The target is a bacterial pyridoxamine 5'-phosphate oxidase, and the binder is a nanobody of 124 residues.

Target sequence: MATLTPAMQKFIGENLCLIATVNKDCHPNVAPKGTFRVLDEKNLAYAEIYGQLTYQNLLANPYVCVVAVNRQERAMVRCSGLAEIVTAGQLYDEMAAQVEKKGLPRPQAVVKIALTEVRSSKV

Starting nanobody: QVQLVESGGGLVQAGGSLRLSCAASRRTVIIHDMAWFRQAPGKEREFVAKIRSFDGSTTYGDSVKGRFTISRDKGKNTVYLQMDSLKPEDTAVYYCAAAAPRVTDVRESLFAYWGQGTQVTVSS

Predicted starting complex, target first:
Amino acid sequence: MATLTPAMQKFIGENLCLIATVNKDCHPNVAPKGTFRVLDEKNLAYAEIYGQLTYQNLLANPYVCVVAVNRQERAMVRCSGLAEIVTAGQLYDEMAAQVEKKGLPRPQAVVKIALTEVRSSKV
Amino acid sequence: QVQLVESGGGLVQAGGSLRLSCAASRRTVIIHDMAWFRQAPGKEREFVAKIRSFDGSTTYGDSVKGRFTISRDKGKNTVYLQMDSLKPEDTAVYYCAAAAPRVTDVRESLFAYWGQGTQVTVSS
Repeated sequence: MATLTPAMQKFIGENLCLIATVNKDCHPNVAPKGTFRVLDEKNLAYAEIYGQLTYQNLLANPYVCVVAVNRQERAMVRCSGLAEIVTAGQLYDEMAAQVEKKGLPRPQAVVKIALTEVRSSKV
Repeated sequence: QVQLVESGGGLVQAGGSLRLSCAASRRTVIIHDMAWFRQAPGKEREFVAKIRSFDGSTTYGDSVKGRFTISRDKGKNTVYLQMDSLKPEDTAVYYCAAAAPRVTDVRESLFAYWGQGTQVTVSS
């Protein structure tokens, strides 16, 4: 069971998120995604603009781990979940508009992550 | 990894029926959606049908809607395509495909796993 507390939601919203993905052969990749946002207590999303390695990994394997870290507070929140590839609809339109407002191309997709495990801790 | 193997292709007269099967094996990753695509000679590959693992919901391409039915067995390891009222323009290689994540679209680029294809030929 995985539900973000309000404190975890605030922490994720205020800090850069890194997403870990794996390919078909279990080779890992970690990438920062500056467009991560909390959708609700059980879901995160980010805009996949260029469709590079992270995205290609997700097409083959939807398991992800997302971490947000704050060095000054020596704290982190880590989430595990399953990716959904969203290419149309209200969520896509809203996030695409935000990305375009910043002068970036329309995303290839919005990646929505349904959380299966969450944890906060000190580092 | 996922291995997809199609079967059930062949030659059939117009107006006839065929049933294709796709067995998924060697599953080391979760599969949320399974689909059929087809490619006729000299044409681009086109979407035929998709079934969502989570709730069994289905989506069909316009050219086959009402004539083809996608379904799955209760074990969810085999997906079927029942093709009725076949026409010569249905002649193609039919491919089984699988998407690991849930996908909201039917574009072939969203499907990471593909079978080798099975030939369906509909004669006049």

The site on the target spans a helix end (L58, L59, A60), the residues just after it (N61, P62, Y63), a strand running through E84, I85 and V86, and the loop residues T87 and K24. The nanobody meets it with its CDR3 and CDR1 loops. Numbering is sequential along each chain and follows no antibody scheme. All structures and binding effects described here are computed, with none measured in a laboratory.

Trial 1 swaps in V29T and A112Q. The binder's V29 rests against target N61, while A112 touches A60 and hydrogen-bonds through its backbone to K24. What do these swaps mean for binding?

Prediction: Reduced binding, so the starting design remains the running best. T29 hydrogen-bonds to target Y63 and Q112 lies against L59 and A60, but the bond to K24 disappears, as does binder Y113's contact with that lysine. The new contacts apparently do not repay the lost ones.

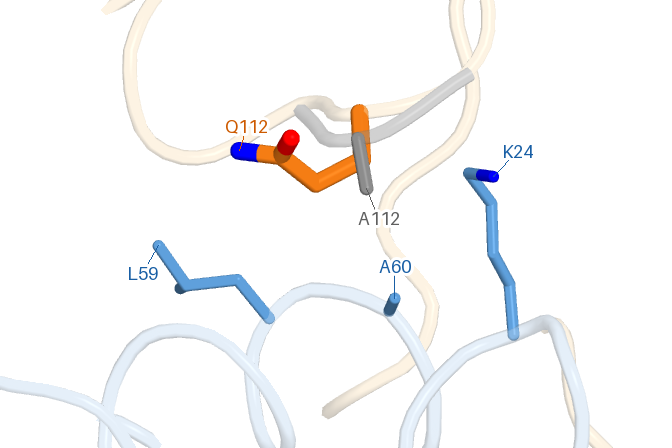
A112Q is shown with the old side chain in gray, the new one in orange, and target K24, L59 and A60 in blue. Throughout, dashed lines are the polar contacts of just the one model drawn; only those that persist from model to model count as bonds in the text.

Trial 2 brings H32W and L110W. The binder's H32 only grazes target P62 and L82, and L110 just brushes Y55, L59 and I85. If the running best acquires both, which way does binding move?

Prediction: Sharply downward, most likely. The variant cannot be placed reliably on the target. Tryptophan may be too bulky at one or both positions, since a light contact need not mean spare room.

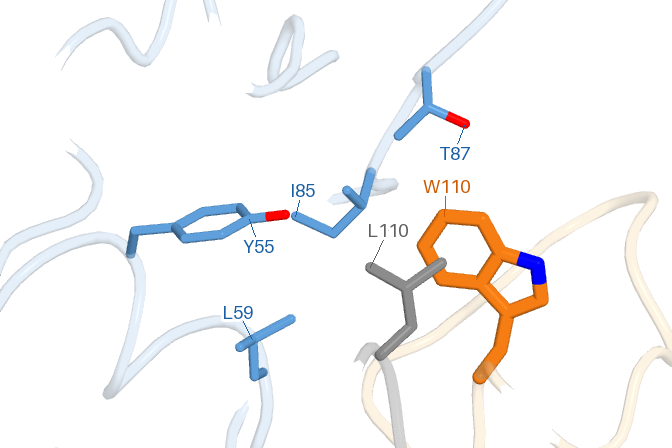
L110W is shown with target Y55, L59, I85 and T87.

Trial 3 pairs A112P with Y113R. Both original residues contact target K24 and A60, with A112's backbone hydrogen-bonded to K24 and Y113 to the backbone of A60. Is this a stronger binder than the running best, or a weaker one?

Prediction: A much weaker one, with no dependable pose. Proline restricts the backbone, while arginine replaces an aromatic ring with a positive charge near target K24. Either could unsettle this patch.

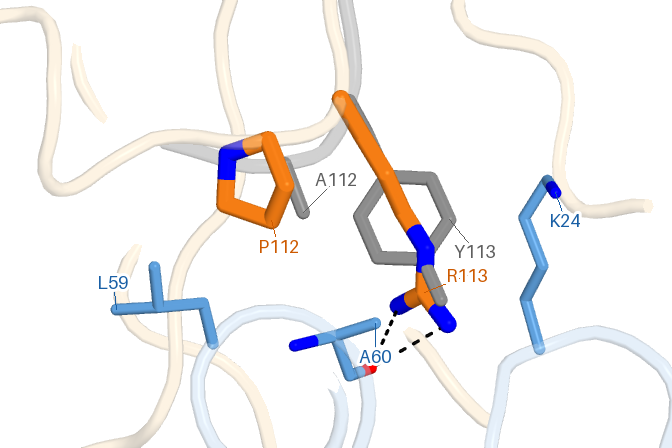
A112P and Y113R appear beside target K24, L59 and A60.

Trial 4 combines P101Q, R102N and T104V. The binder's P101 nestles against target L58, L59 and I85, and R102 lies along E84. R102 and T104 both pair backbone to backbone with I85, and T104 also touches V86 and hydrogen-bonds to T87. What is the consequence for binding?

Prediction: Greatly reduced binding, and the model cannot settle on a complex. Glutamine brings a polar group to a hydrophobic patch, and valine lacks threonine's hydroxyl. Both are plausible costs, though neither can be separated from R102N.

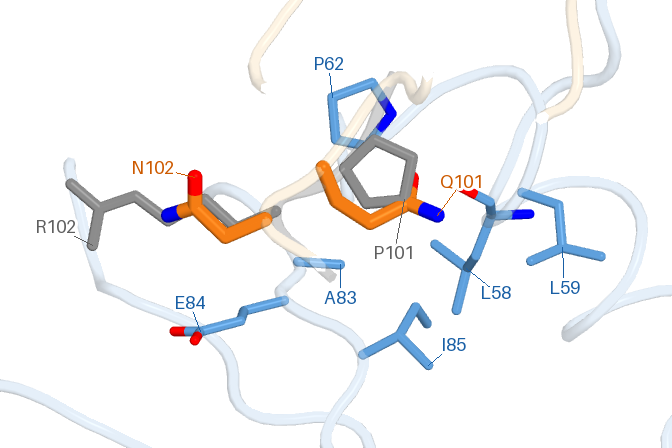
P101Q and R102N are drawn with target L58, L59, E84 and I85.

Trial 5 introduces P101V and S109Y. The binder's P101 sits on target L58, L59 and I85, whereas S109 hardly reaches L59. Where would binding go with these swaps?

Prediction: Far downward, with no trustworthy placement. Valine is hydrophobic too, so the shape and rigidity of proline may matter, although the large tyrosine could equally be responsible.

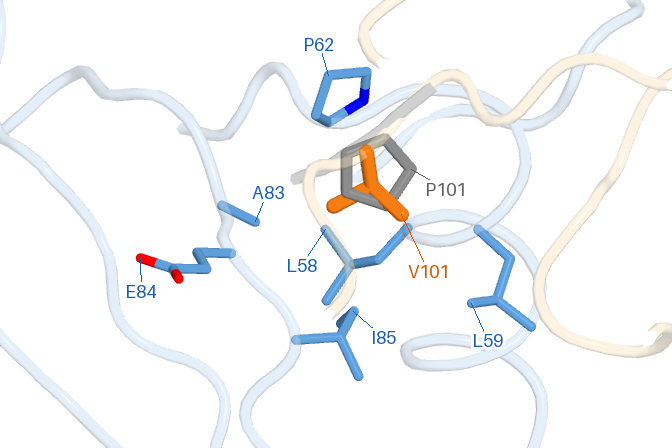
P101V is shown among target L58, L59, P62 and I85.

Trial 6 makes three side chains larger with V29I, P101L and A112V. On the target, V29 touches N61, P101 covers L58, L59 and I85, and A112 meets K24 and A60. Does stronger or weaker better describe the variant?

Prediction: Much weaker, and its position on the target is uncertain. Added hydrophobic bulk may crowd a close fit, or the loop may lose the shape that proline gives it.

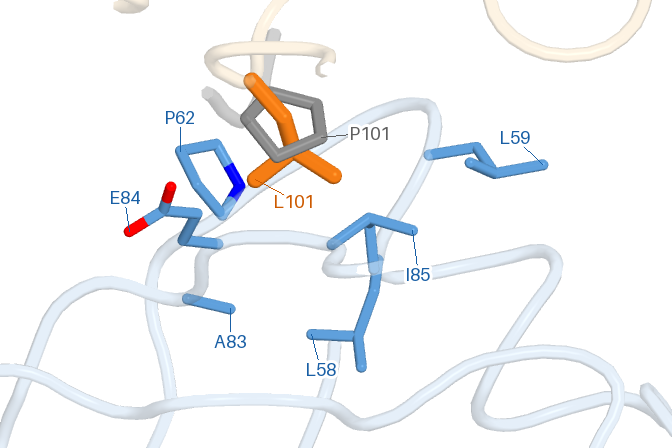
P101L is drawn with target L58, L59, P62 and I85.

Trial 7 makes the swaps R102K and V103L. The binder's R102 leans on target E84 and shares a backbone hydrogen bond with I85, which V103 also touches. How does binding respond?

Prediction: Enhanced binding, and this variant becomes the running best. K102 and L103 make the same contacts as their predecessors, so contacts alone do not explain the gain. Lysine keeps a positive charge beside the acidic E84, and leucine may fit I85 more snugly.

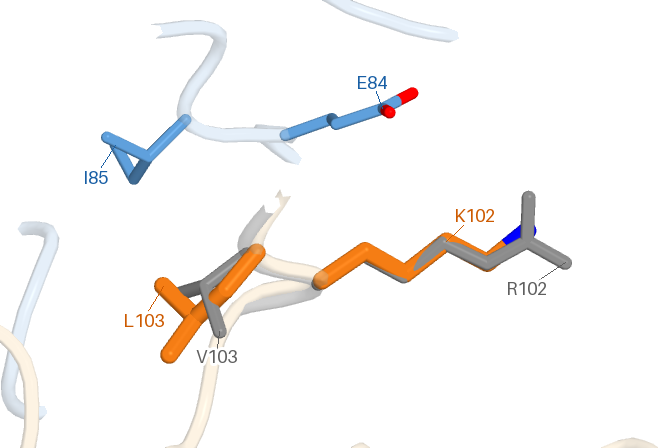
R102K and V103L appear alongside target E84 and I85.

Trial 8 adds two arginines, L103R and S109R. The binder's L103 lies against target I85, and S109 skims L59. If the running best takes both, in which direction does binding move?

Prediction: Steeply downward, with no convincing bound arrangement. A charged side chain is probably a poor partner for the hydrophobic I85, though S109R may share the blame.

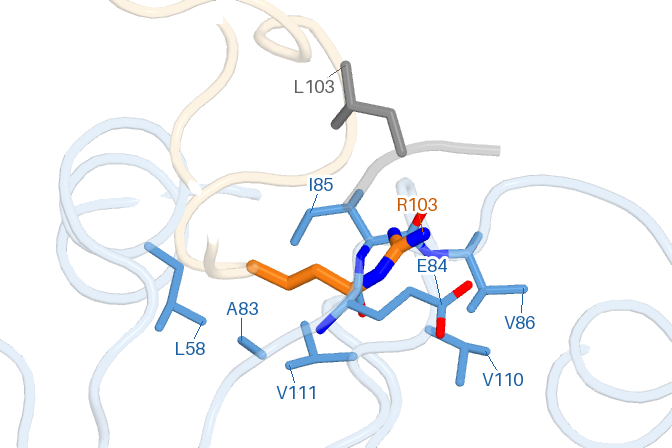
L103R, with the variant overlaid on the earlier design's pose, is shown near target E84, I85 and V86.

Trial 9 joins A100H, P101W and T104I. The binder's A100 touches target A60 and P62, P101 rests on L58, L59 and I85, and T104 hydrogen-bonds to I85 and T87. Is the result stronger or weaker than the running best?

Prediction: Far weaker, and no reliable complex emerges. Larger side chains could hold CDR3 away from the helix and strand, and isoleucine has no hydroxyl to offer target T87.

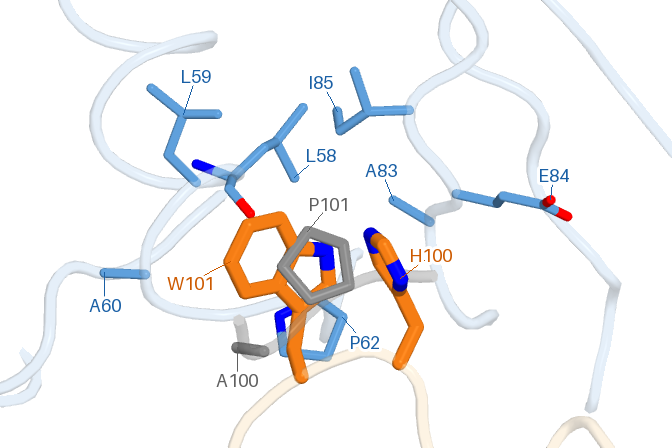
P101W and A100H are drawn with target L58, L59, A60, P62 and I85.

Trial 10 tries I30P, D33E and D105G. The binder's I30 sits against target P62 and Y63, D33 has no lasting contact, and D105 hydrogen-bonds to T87. What happens to binding?

Prediction: It is enhanced, and all three swaps join the running best. P30 keeps both of I30's partners, E33 still makes no steady contact, and G105 only brushes T87. Elsewhere, binder A112 gains target L59, while T104 loses a hydrogen bond to I85's backbone but keeps its backbone pairing. The contacts give no clear reason for the gain. Proline may steady CDR1, or glycine may ease the turn of CDR3.

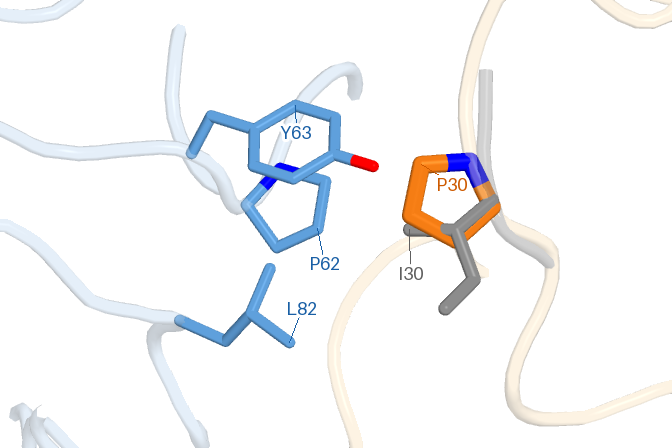
I30P is shown with target P62, Y63 and L82.

Trial 11 places two leucines in CDR1, V29L and P30L. The binder's V29 touches target N61, and P30 meets P62 and Y63. Which way would these swaps push binding?

Prediction: Downward, most likely. L29 has no steady hold on the target, and L30 keeps Y63 but loses P62. The longer side chains seem to follow this surface less closely.

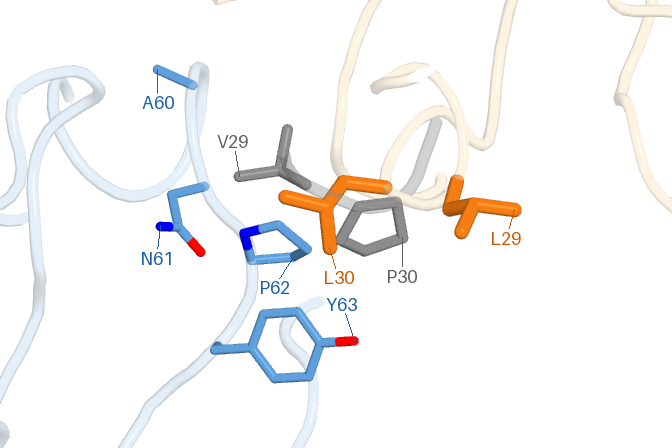
P30L and V29L appear with target A60, N61, P62 and Y63.

Trial 12 couples K102S with G105T. The binder's K102 lies along target E84 and pairs with I85's backbone, while G105 scarcely meets T87. Does this make a stronger binder or a weaker one?

Prediction: A much weaker one, lacking a credible pose. Serine gives up the length and charge that probably suit E84, and threonine may restrict a turn that glycine allows.

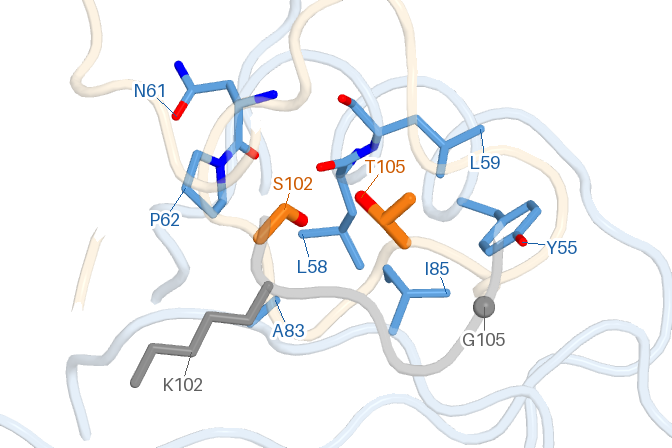
K102S and G105T, superimposed on the earlier design's pose, are drawn with target L58, L59, P62 and I85.

Trial 13 applies V29I and A112W. The binder's V29 rests on target N61, and A112 on L59 and A60. What is the effect on binding?

Prediction: Reduced binding. I29 still touches N61, and W112 keeps L59 and A60 while reaching Q56, so the contacts do not account for the decline. As with glutamine earlier, a large residue at 112 may cost more in fit than it gains in reach.

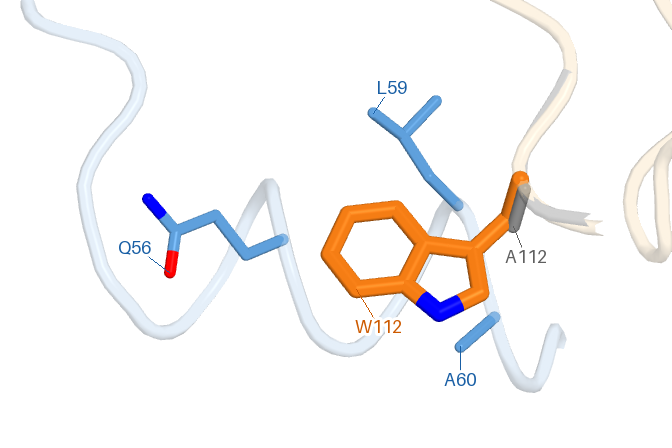
A112W is shown beside target Q56, L59 and A60.

Trial 14 consists of S53W and A100G. The binder's S53, in CDR2, has no stable target contact, and A100 touches target A60 and P62. Should the running best acquire these, where does binding head?

Prediction: Upward, most likely, and both swaps are carried forward. W53 also makes no steady contact, while G100 trades alanine's packing for a hydrogen bond between its backbone and that of target L59. Losing the methyl group plausibly lets the loop approach the helix end, although an indirect contribution from W53 cannot be excluded.

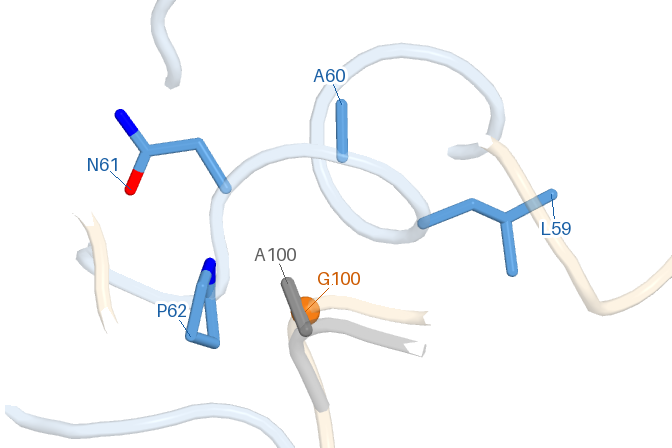
A100G is drawn with target L59, A60, N61 and P62.

Trial 15 exchanges neighbours through K102L and L103K. The binder's K102 touches target E84 and bonds to the backbone of I85, and L103 leans on I85. Is the variant stronger or weaker than the running best?

Prediction: Far weaker, with its placement unresolved. The composition is unchanged, which suggests that order matters, with the charge next to E84 and the hydrophobic group next to I85.

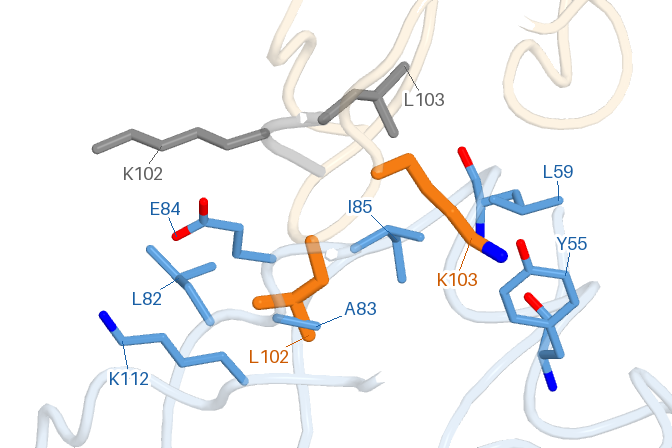
K102L and L103K, laid onto the earlier design's pose, appear with target A83, E84 and I85.

Trial 16 groups P101T, K102L and L103E. The binder's P101 contacts target L58, L59 and I85, K102 meets E84 and the I85 backbone, and L103 touches I85. What follows for binding?

Prediction: Greatly reduced binding, with no well-defined complex. The likely costs are more polar residues facing hydrophobic ones and a negative charge replacing a positive one near E84.

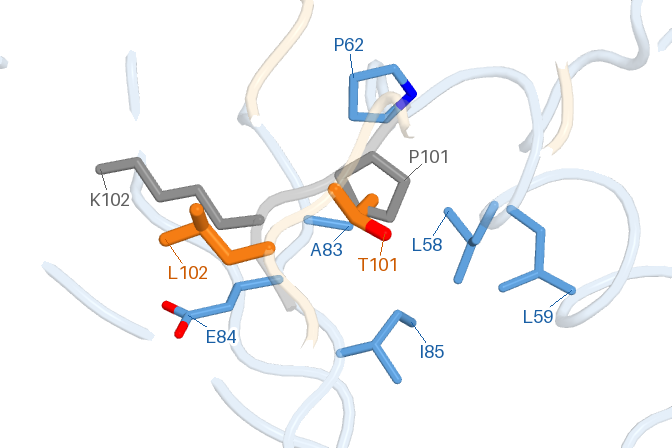
P101T and K102L are shown with target L58, L59, E84 and I85.

The best design overall comes from trial 14. It carries I30P, D33E, S53W, A100G, R102K, V103L and D105G, and is predicted to bind far better than the starting nanobody, with a confidently modelled interface.

Final nanobody: QVQLVESGGGLVQAGGSLRLSCAASRRTVPIHEMAWFRQAPGKEREFVAKIRWFDGSTTYGDSVKGRFTISRDKGKNTVYLQMDSLKPEDTAVYYCAAAGPKLTGVRESLFAYWGQGTQVTVSS

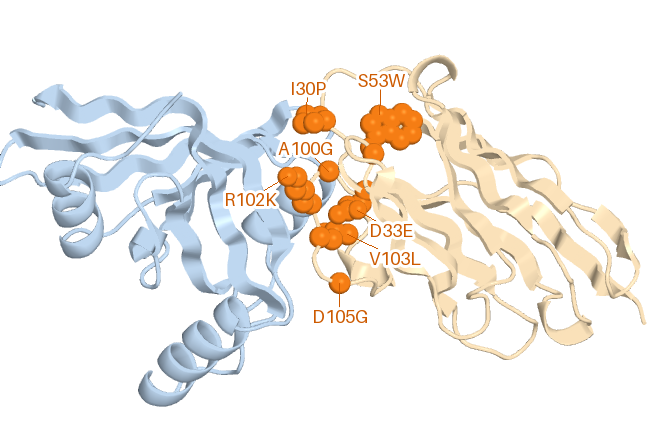
The whole final complex shows the target in pale blue and the binder in pale orange, with side chains that differ from the start as orange spheres.

What, then, does this target want from a binder? The predictions favor a CDR3 that lies close enough for backbone hydrogen bonds, from G100 to target L59 and from positions 102 and 104 to target I85. Along that stretch they favor a tiny residue at 100, proline at 101 against L58, L59 and I85, a positive side chain at 102 beside E84, an aliphatic one at 103 on I85, and threonine at 104 for bonding to T87. On the flanks, they favor compact V29 and P30 against target N61, P62 and Y63, and a small A112 with an aromatic Y113 at target K24 and A60.

The predictions argue against replacing P101 or T104, removing the charge at 102, placing a charge at 103, or adding bulk at 29, 109, 110 or 112. Because every trial changes several residues at once, these preferences are inferences from combinations. Together they point to a close backbone fit and matched chemistry over sheer side-chain size.